Q: The target is 6,7-dimethyl-8-ribityllumazine synthase, from unclassified Euryarchaeota.

Target sequence: MNVVFVASEFNAPIPDRMVEAARAKAKALGVRVVDVVRVPGAWEIPLALRTILARKEVDAAVAIGAIVTGETKHDELIASAVARELMHLQREFGKPIGLGITGPRMTWTQAEARVKNAARAVESVVRMARASRAPRGRPSRRPRRGPK

Starting minibinder: SDEARESYEEALERLRALVAAAAHSEEDAEEADYYYGQASQKLYRALLDPDGPDIDFDEYYEILDDALELLESGDVTVESVRELAERLIRLAQ

The two are predicted to dock like this:
Amino acid sequence: MNVVFVASEFNAPIPDRMVEAARAKAKALGVRVVDVVRVPGAWEIPLALRTILARKEVDAAVAIGAIVTGETKHDELIASAVARELMHLQREFGKPIGLGITGPRMTWTQAEARVKNAARAVESVVRMARASRAPRGRPSRRPRRGPK
Amino acid sequence: SDEARESYEEALERLRALVAAAAHSEEDAEEADYYYGQASQKLYRALLDPDGPDIDFDEYYEILDDALELLESGDVTVESVRELAERLIRLAQ
């Protein structure tokens, strides 16, 4: 199973620690991290994901970023827009995307304390990818799924 | 390097302790946390990013010593956290 991380640089020490936690979880699950793509901020994550999810060898992705409360009012706009686009990209490509973005409405210390959320996002996306890709004699020719 | 990462983590440990000591109210805690976050970002770039600015390490360690002295005084305020963080931010520019 091949996973790609797309990680923002904004608030840099926090997303870097989140990537470290995500890599450790992927290794523990026996999952290959084939690339870690860095983007300036959470706003840029969906565009990078679209390019990466189009690659045939990519089975799943994890979005990683930290949205920390500042003096601007854009944090909630960014978080809401990104989350909605991630849902659309999952449907468009039929590939799970782990939500490893923390915030909005977090202080710096709160975001630091939640670095392991990236590891939980890896675990979740791996479980989803394994559940939807199980070979079953005649895989993909036999409708086995209810409406979801 | 490992030495730079260890120094960075030591600075963060002292700053987190100052933030906790300055948190006389929820408003004070949030304000001190803001300055901690600003300093943390600048130091990360200066100490751990190979493309970051060079800094005066004599001044850096002087600031770390002042942080420890401030902690030991038992008289930590949001203003003292702000002033210390601003010294670090200026150093790391």
């Amino acid at each position: 199973m091949n996973v790609v991380f797309v990680a923002s640089e904004f608030n840099a020490p926090i997303p870097d620690r989140m990537v470290e936690a995500a890599r450790a979880k992927a290794k523990a699950l026996g999952v290959r991290v084939v690339d870690v793509v860095r983007v300036p901020g959470a706003w840029e994550i969906p565009l990078a994901l679209r390019t990466i999810l189009a690659r045939k060898e990519v089975d799943a992705a994890v979005a990683i970023g930290a949205i920390v409360t500042g003096e601007t009012k854009h944090d909630e706009l960014i978080a809401s827009a990104v989350a909605r686009e991630l849902m659309h990209l999952q449907r468009e490509f039929g590939k799970p995307i782990g939500l490893g973005i923390t915030g909005p409405r977090m202080t710096w210390t709160q975001a630091e304390a939640r670095v392991k959320n990236a590891a939980r996002a890896v675990e979740s996306v791996v479980r989803m990818a394994r559940a939807s890709r199980a070979p079953r004699g005649r895989p993909s020719r036999r409708p086995r799924r209810g409406p979801k | 390097s490992d030495e730079a990462r260890e120094s960075y983590e030591e600075a963060l440990e002292r700053l987190r302790a100052l933030v906790a000591a300055a948190a006389h109210s929820e408003e004070d805690a949030e304000e001190a946390d803001y300055y901690y976050g600003q300093a943390s970002q600048k130091l990360y770039r200066a100490l751990l990013d190979p493309d970051g600015p060079d800094i005066d390490f004599d001044e850096y360690y002087e600031i770390l010593d002042d942080a420890l002295e401030l902690l030991e005084s038992g008289d930590v305020t949001v203003e003292s956290v702000r002033e210390l963080a601003e010294r670090l931010i200026r150093l790391a520019q």

A: All structures and mutation effects here are computed predictions, not measurements.

Q: Which direction does predicted binding move with the binder mutations p.Arg5Met, p.Arg16Asn and p.Gln41Met?

A: Sharply downward. In the starting binder's first helix, Arg5 has no steady partner, while Arg16 forms a salt bridge with target Glu112. Gln41, in the second helix, hydrogen-bonds to target Asn11 and rests against target Trp108. Neutral asparagine cannot keep the salt bridge, but the variant cannot be placed reliably, so the cause is uncertain.

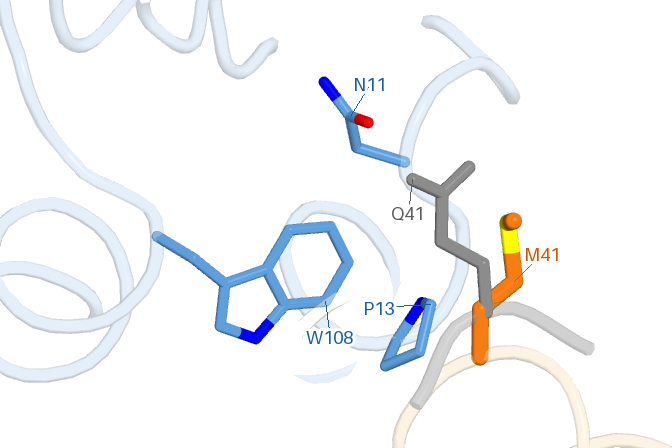
Position 41 with p.Gln41Met beside target Asn11, Pro13 and Trp108, with the old side chain gray, the new one orange and the target blue. Here and below, any dashes link polar atoms that lie close in one sampled model; the text follows the consensus of the predictions, so the two can differ.

Q: Does the model expect p.Glu30Thr, p.Gln41Ser and p.Tyr44Val to improve, impair or maintain binding?

A: They likely impair it greatly. Binder Glu30 only grazes target Thr107, but Tyr44, on the same helix, lies against target Ala12 and Pro13 and hydrogen-bonds to target Asp16. No dependable complex emerges; serine and valine may be too short to reach the old partners.

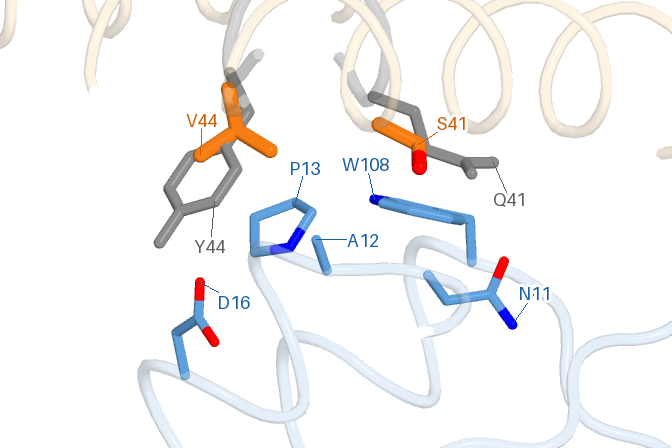
Mutations p.Gln41Ser and p.Tyr44Val near target Asn11, Pro13, Asp16 and Trp108.

Q: Is predicted binding enhanced by p.Tyr36Glu, p.Gly37Arg and p.Tyr44Phe?

A: No, greatly diminished, with no clear binding position. Binder Tyr36 normally leans on target Trp108 and hydrogen-bonds to target Glu112, which glutamate could repel. Arginine adds bulk where Gly37 skims that tryptophan, and phenylalanine lacks Tyr44's hydroxyl.

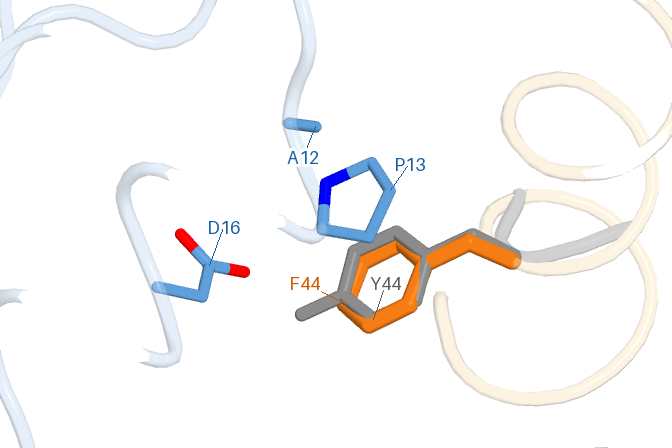
Mutation p.Tyr44Phe, overlaid on the earlier pose, with target Ala12, Pro13 and Asp16.

Q: Which way does modelled binding go with p.Arg5His, p.Asp33His and p.Ser40Phe?

A: Far downward, and the placement is unreliable. Binder Asp33, in the second helix, nestles against target Thr107 and Trp108, hydrogen-bonding to Thr109 and to the backbone of Trp108 and Thr109. A small carboxylate suits backbone NH groups, and histidine probably substitutes poorly. Phenylalanine may also crowd target Trp108, which Ser40 touches.

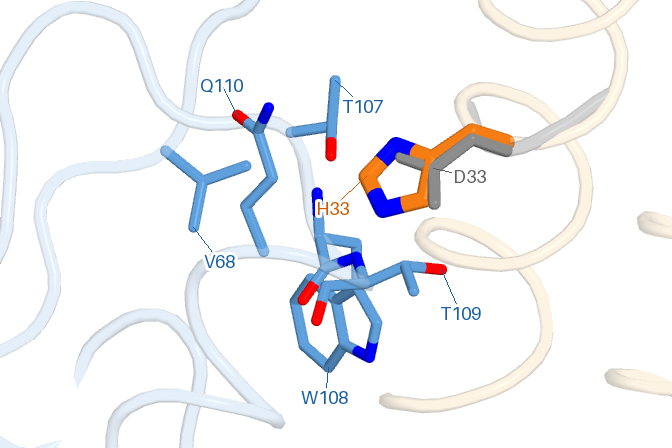
Mutation p.Asp33His, overlaid on the earlier pose, with target Thr107, Trp108 and Thr109.

Q: What is the forecast for p.Asp33Phe, p.Gly37Tyr and p.Tyr44Leu: improved, impaired or maintained binding?

A: Likely severely impaired. Phenylalanine and leucine cannot make the side-chain hydrogen bonds of binder Asp33 and Tyr44, and tyrosine needs much more room than Gly37. Without a trustworthy structure, these remain inferences.

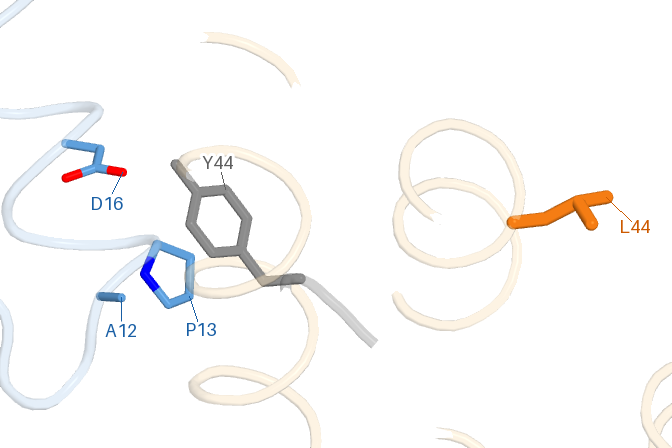
Mutation p.Tyr44Leu, overlaid on the earlier pose, with target Ala12, Pro13 and Asp16.

Q: Are p.Tyr8Arg, p.Tyr36Glu and p.Gln41Met predicted to enhance binding?

A: No, they diminish it sharply, leaving the fit unresolved. Binder Tyr8, in the first helix, only brushes target Pro13. The likelier costs are losing Tyr36's ring against target Trp108 and putting a negative charge near target Glu112.

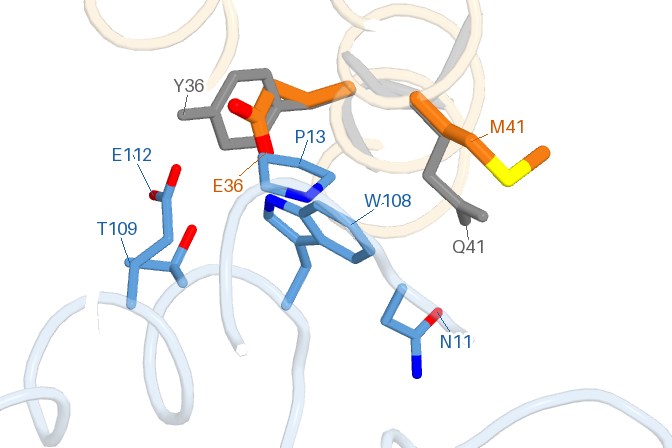
Mutations p.Gln41Met and p.Tyr36Glu, overlaid on the earlier pose, with target Asn11, Trp108 and Glu112.

Q: Where do p.Glu30Gln, p.Asp33Trp and p.Ser40Leu take predicted binding?

A: Steeply downward. The change at the binder's peripheral Glu30 is mild, but tryptophan and leucine put bulky hydrophobic groups where small, polar Asp33 and Ser40 meet target Trp108. Crowding is plausible, though no credible arrangement emerges to show it.

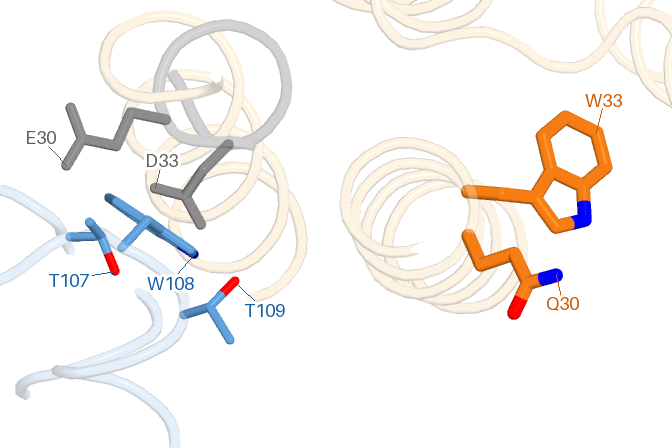
Mutations p.Asp33Trp and p.Glu30Gln, overlaid on the earlier pose, with target Thr107, Trp108 and Thr109.

Q: Estimate whether p.Glu30Leu, p.Asp33Glu and p.Tyr44Met improve, impair or maintain binding.

A: They likely impair it heavily, and the docking is uncertain. Glutamate keeps binder Asp33's charge, but its extra carbon could misalign the hydrogen bonds around target Thr109. Methionine also gives up Tyr44's bond to target Asp16, so the blame cannot be assigned.

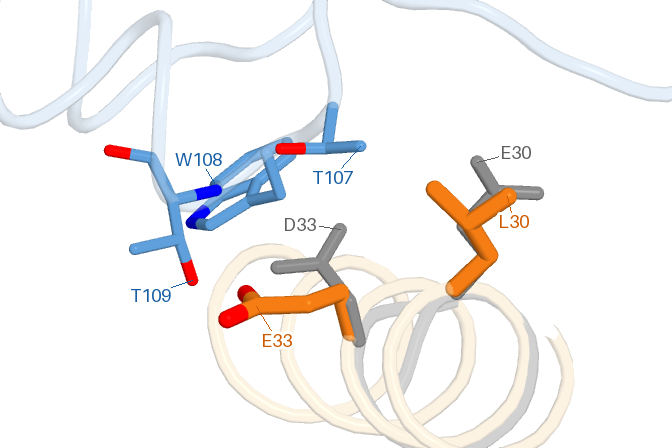
Mutations p.Asp33Glu and p.Glu30Leu, overlaid on the earlier pose, with target Thr107, Trp108 and Thr109.

Q: Is modelled binding enhanced by p.Tyr36Trp, p.Gly37Met and p.Tyr44His?

A: No, much diminished, with no settled orientation. Both binder tyrosines stay aromatic, yet neither new ring places a hydrogen-bond donor where the hydroxyl was, which may matter to target Glu112 and Asp16. Methionine could also crowd target Trp108.

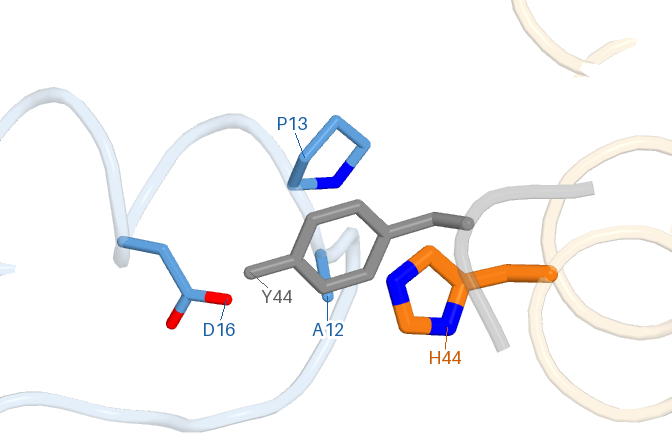
Mutation p.Tyr44His with target Ala12, Pro13 and Asp16.

Q: Which direction does predicted binding move with p.Tyr8Ser, p.Tyr36Asn and p.Gln41Trp?

A: Far downward, without a convincing complex. Asparagine is probably too short to span target Trp108 and Glu112 as binder Tyr36 does, and tryptophan may not fit Gln41's place beside target Asn11. The starting design remains the running best.

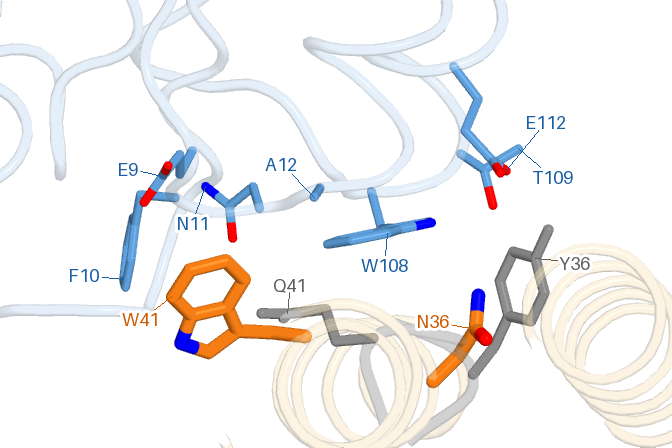
Mutations p.Gln41Trp and p.Tyr36Asn with target Asn11, Trp108 and Glu112.

Q: Should p.Leu12Lys, p.Arg16His and p.Ser40Asp improve, impair or maintain modelled binding?

A: They likely improve it. In the binder's first helix, Leu12 hardly reaches target Glu112, whereas Lys12 forms a salt bridge with it. This replaces the bridge from Arg16, and His16 settles against target Thr109. Binder Asp40 keeps serine's contact with target Trp108 and adds a hydrogen bond to it.

The gain comes despite like charges nearby (Lys12 near target Arg17, Asp40 near target Glu112) and despite binder Gln41 losing target Asn11. No single mutation can take the credit, and all three carry forward in the new running best.

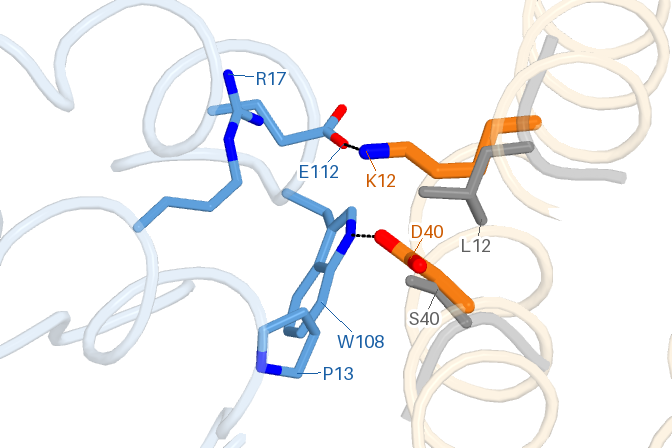
Mutations p.Ser40Asp and p.Leu12Lys with target Pro13, Arg17, Trp108 and Glu112.

Q: On that design, do p.Lys12Tyr, p.Asp40Glu and p.Gln41Lys enhance predicted binding?

A: No, it is greatly diminished. Binder Tyr12 lies against target Arg17 and Glu112 but gives up lysine's salt bridge. Glu40 keeps the hydrogen bond to target Trp108 and pairs with target Arg17, as does binder Tyr8 through a hydrogen bond. Lys41 reaches target Asn11 and forms a salt bridge with target Glu71. These additions do not explain the drop; the lost bridge to Glu112 may matter more.

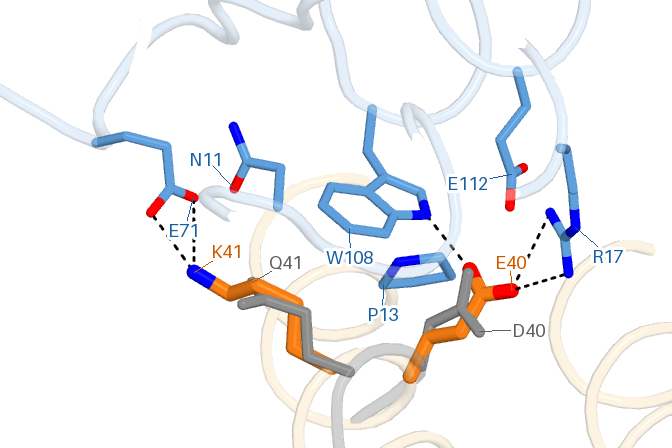
Mutations p.Asp40Glu and p.Gln41Lys with target Asn11, Arg17, Glu71 and Trp108.

Q: Which way does predicted binding move with p.Glu30Arg, p.Gln41Ile and p.Asp49Ser?

A: Upward. In the running best, binder Gln41 touches only target Trp108, while Ile41 fits against both it and target Asn11. Arg30 makes faint contact with target Thr107, where Glu30 had nothing steady, and loop position 49 has no steady partner either way. Isoleucine's compact hydrophobic shape is a plausible cause, though it is not tested alone. This variant becomes the running best.

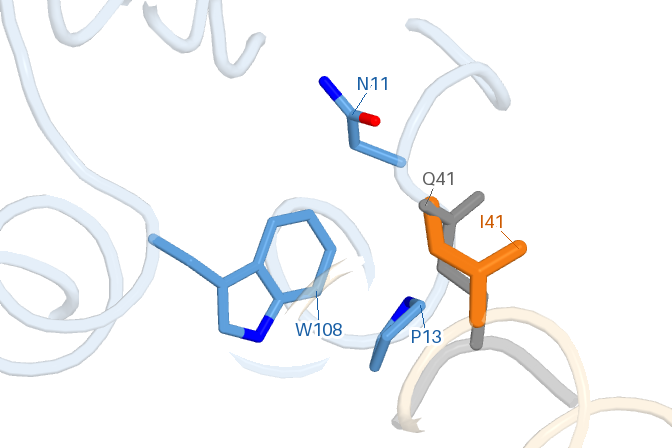
Mutation p.Gln41Ile with target Asn11, Pro13 and Trp108.

Q: Are p.Glu9Ala, p.Arg30His and p.Asp40Glu expected to improve, impair or maintain binding?

A: They likely impair it greatly. Binder position 9, in the first helix, has no steady partner before or after, and His30 grazes target Thr107 as arginine does. Glu40, like Asp40, touches target Pro13 and hydrogen-bonds to target Trp108. Binder His16 loses target Thr109, but the contacts hardly account for so large a fall.

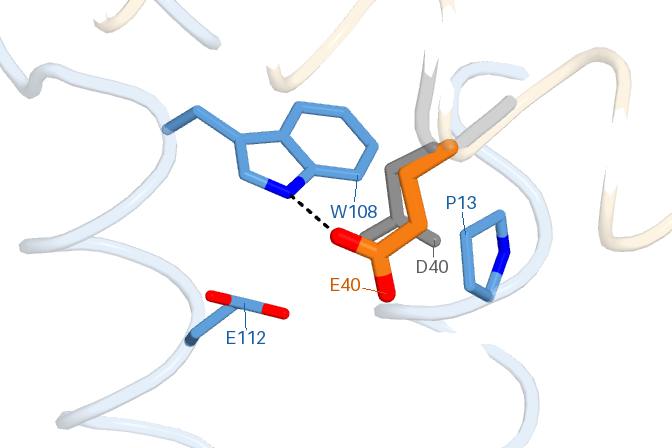
Mutation p.Asp40Glu with target Pro13, Trp108 and Glu112.

Q: Is predicted binding enhanced by p.Gly37Val, p.Ile41Ser and p.Tyr44Phe?

A: No, sharply diminished, and the binder cannot be positioned reliably. Valine adds bulk beside target Trp108, serine removes most of Ile41's hydrophobic surface, and phenylalanine cannot make Tyr44's hydrogen bond to target Asp16. Any of these could contribute.

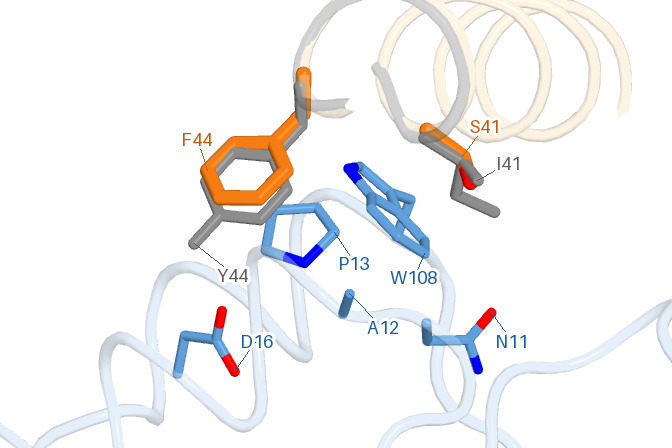
Mutations p.Tyr44Phe and p.Ile41Ser, overlaid on the earlier pose, with target Asn11, Pro13, Asp16 and Trp108.

Q: Which design is best overall?

A: The one carrying p.Leu12Lys, p.Arg16His, p.Glu30Arg, p.Ser40Asp, p.Gln41Ile and p.Asp49Ser. It is predicted to bind far better than the start, with a confidently modelled interface.

Its sequence: SDEARESYEEAKERLHALVAAAAHSEEDAREADYYYGQADIKLYRALLSPDGPDIDFDEYYEILDDALELLESGDVTVESVRELAERLIRLAQ

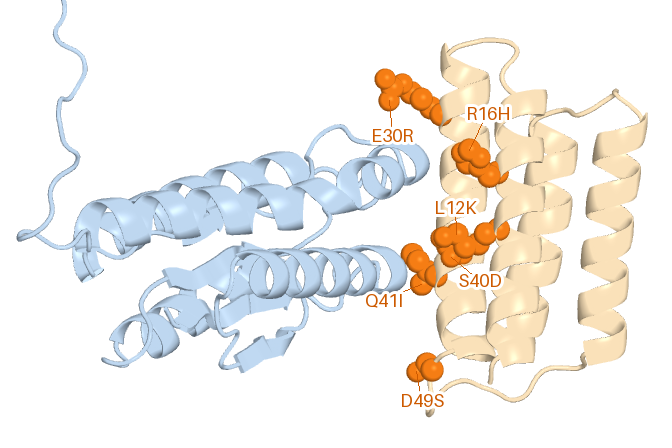
The whole final complex, with the target pale blue, the binder pale orange and side chains that differ from the start as orange spheres.

Q: What does this target want from a binder?

A: The predictions favor a helix fitted around target Trp108. On the binder, that means Asp33 hydrogen-bonding to the target backbone and Thr109, Tyr36 spanning target Trp108 and Glu112, short, acidic Asp40 bonding to Trp108, and hydrophobic Ile41 against Trp108 and target Asn11. Binder Tyr44 covers target Ala12 and Pro13 and bonds to target Asp16. From the first helix, they favor a positive side chain paired with target Glu112, here Lys12, with His16 against target Thr109.

They disfavor replacing binder Asp33, Tyr36 or Tyr44, even with similar residues, enlarging Gly37, and putting glutamate or bulky hydrophobic residues at position 40. Because the mutations always come in groups, these preferences are inferred from recurring patterns and are not established for any position alone.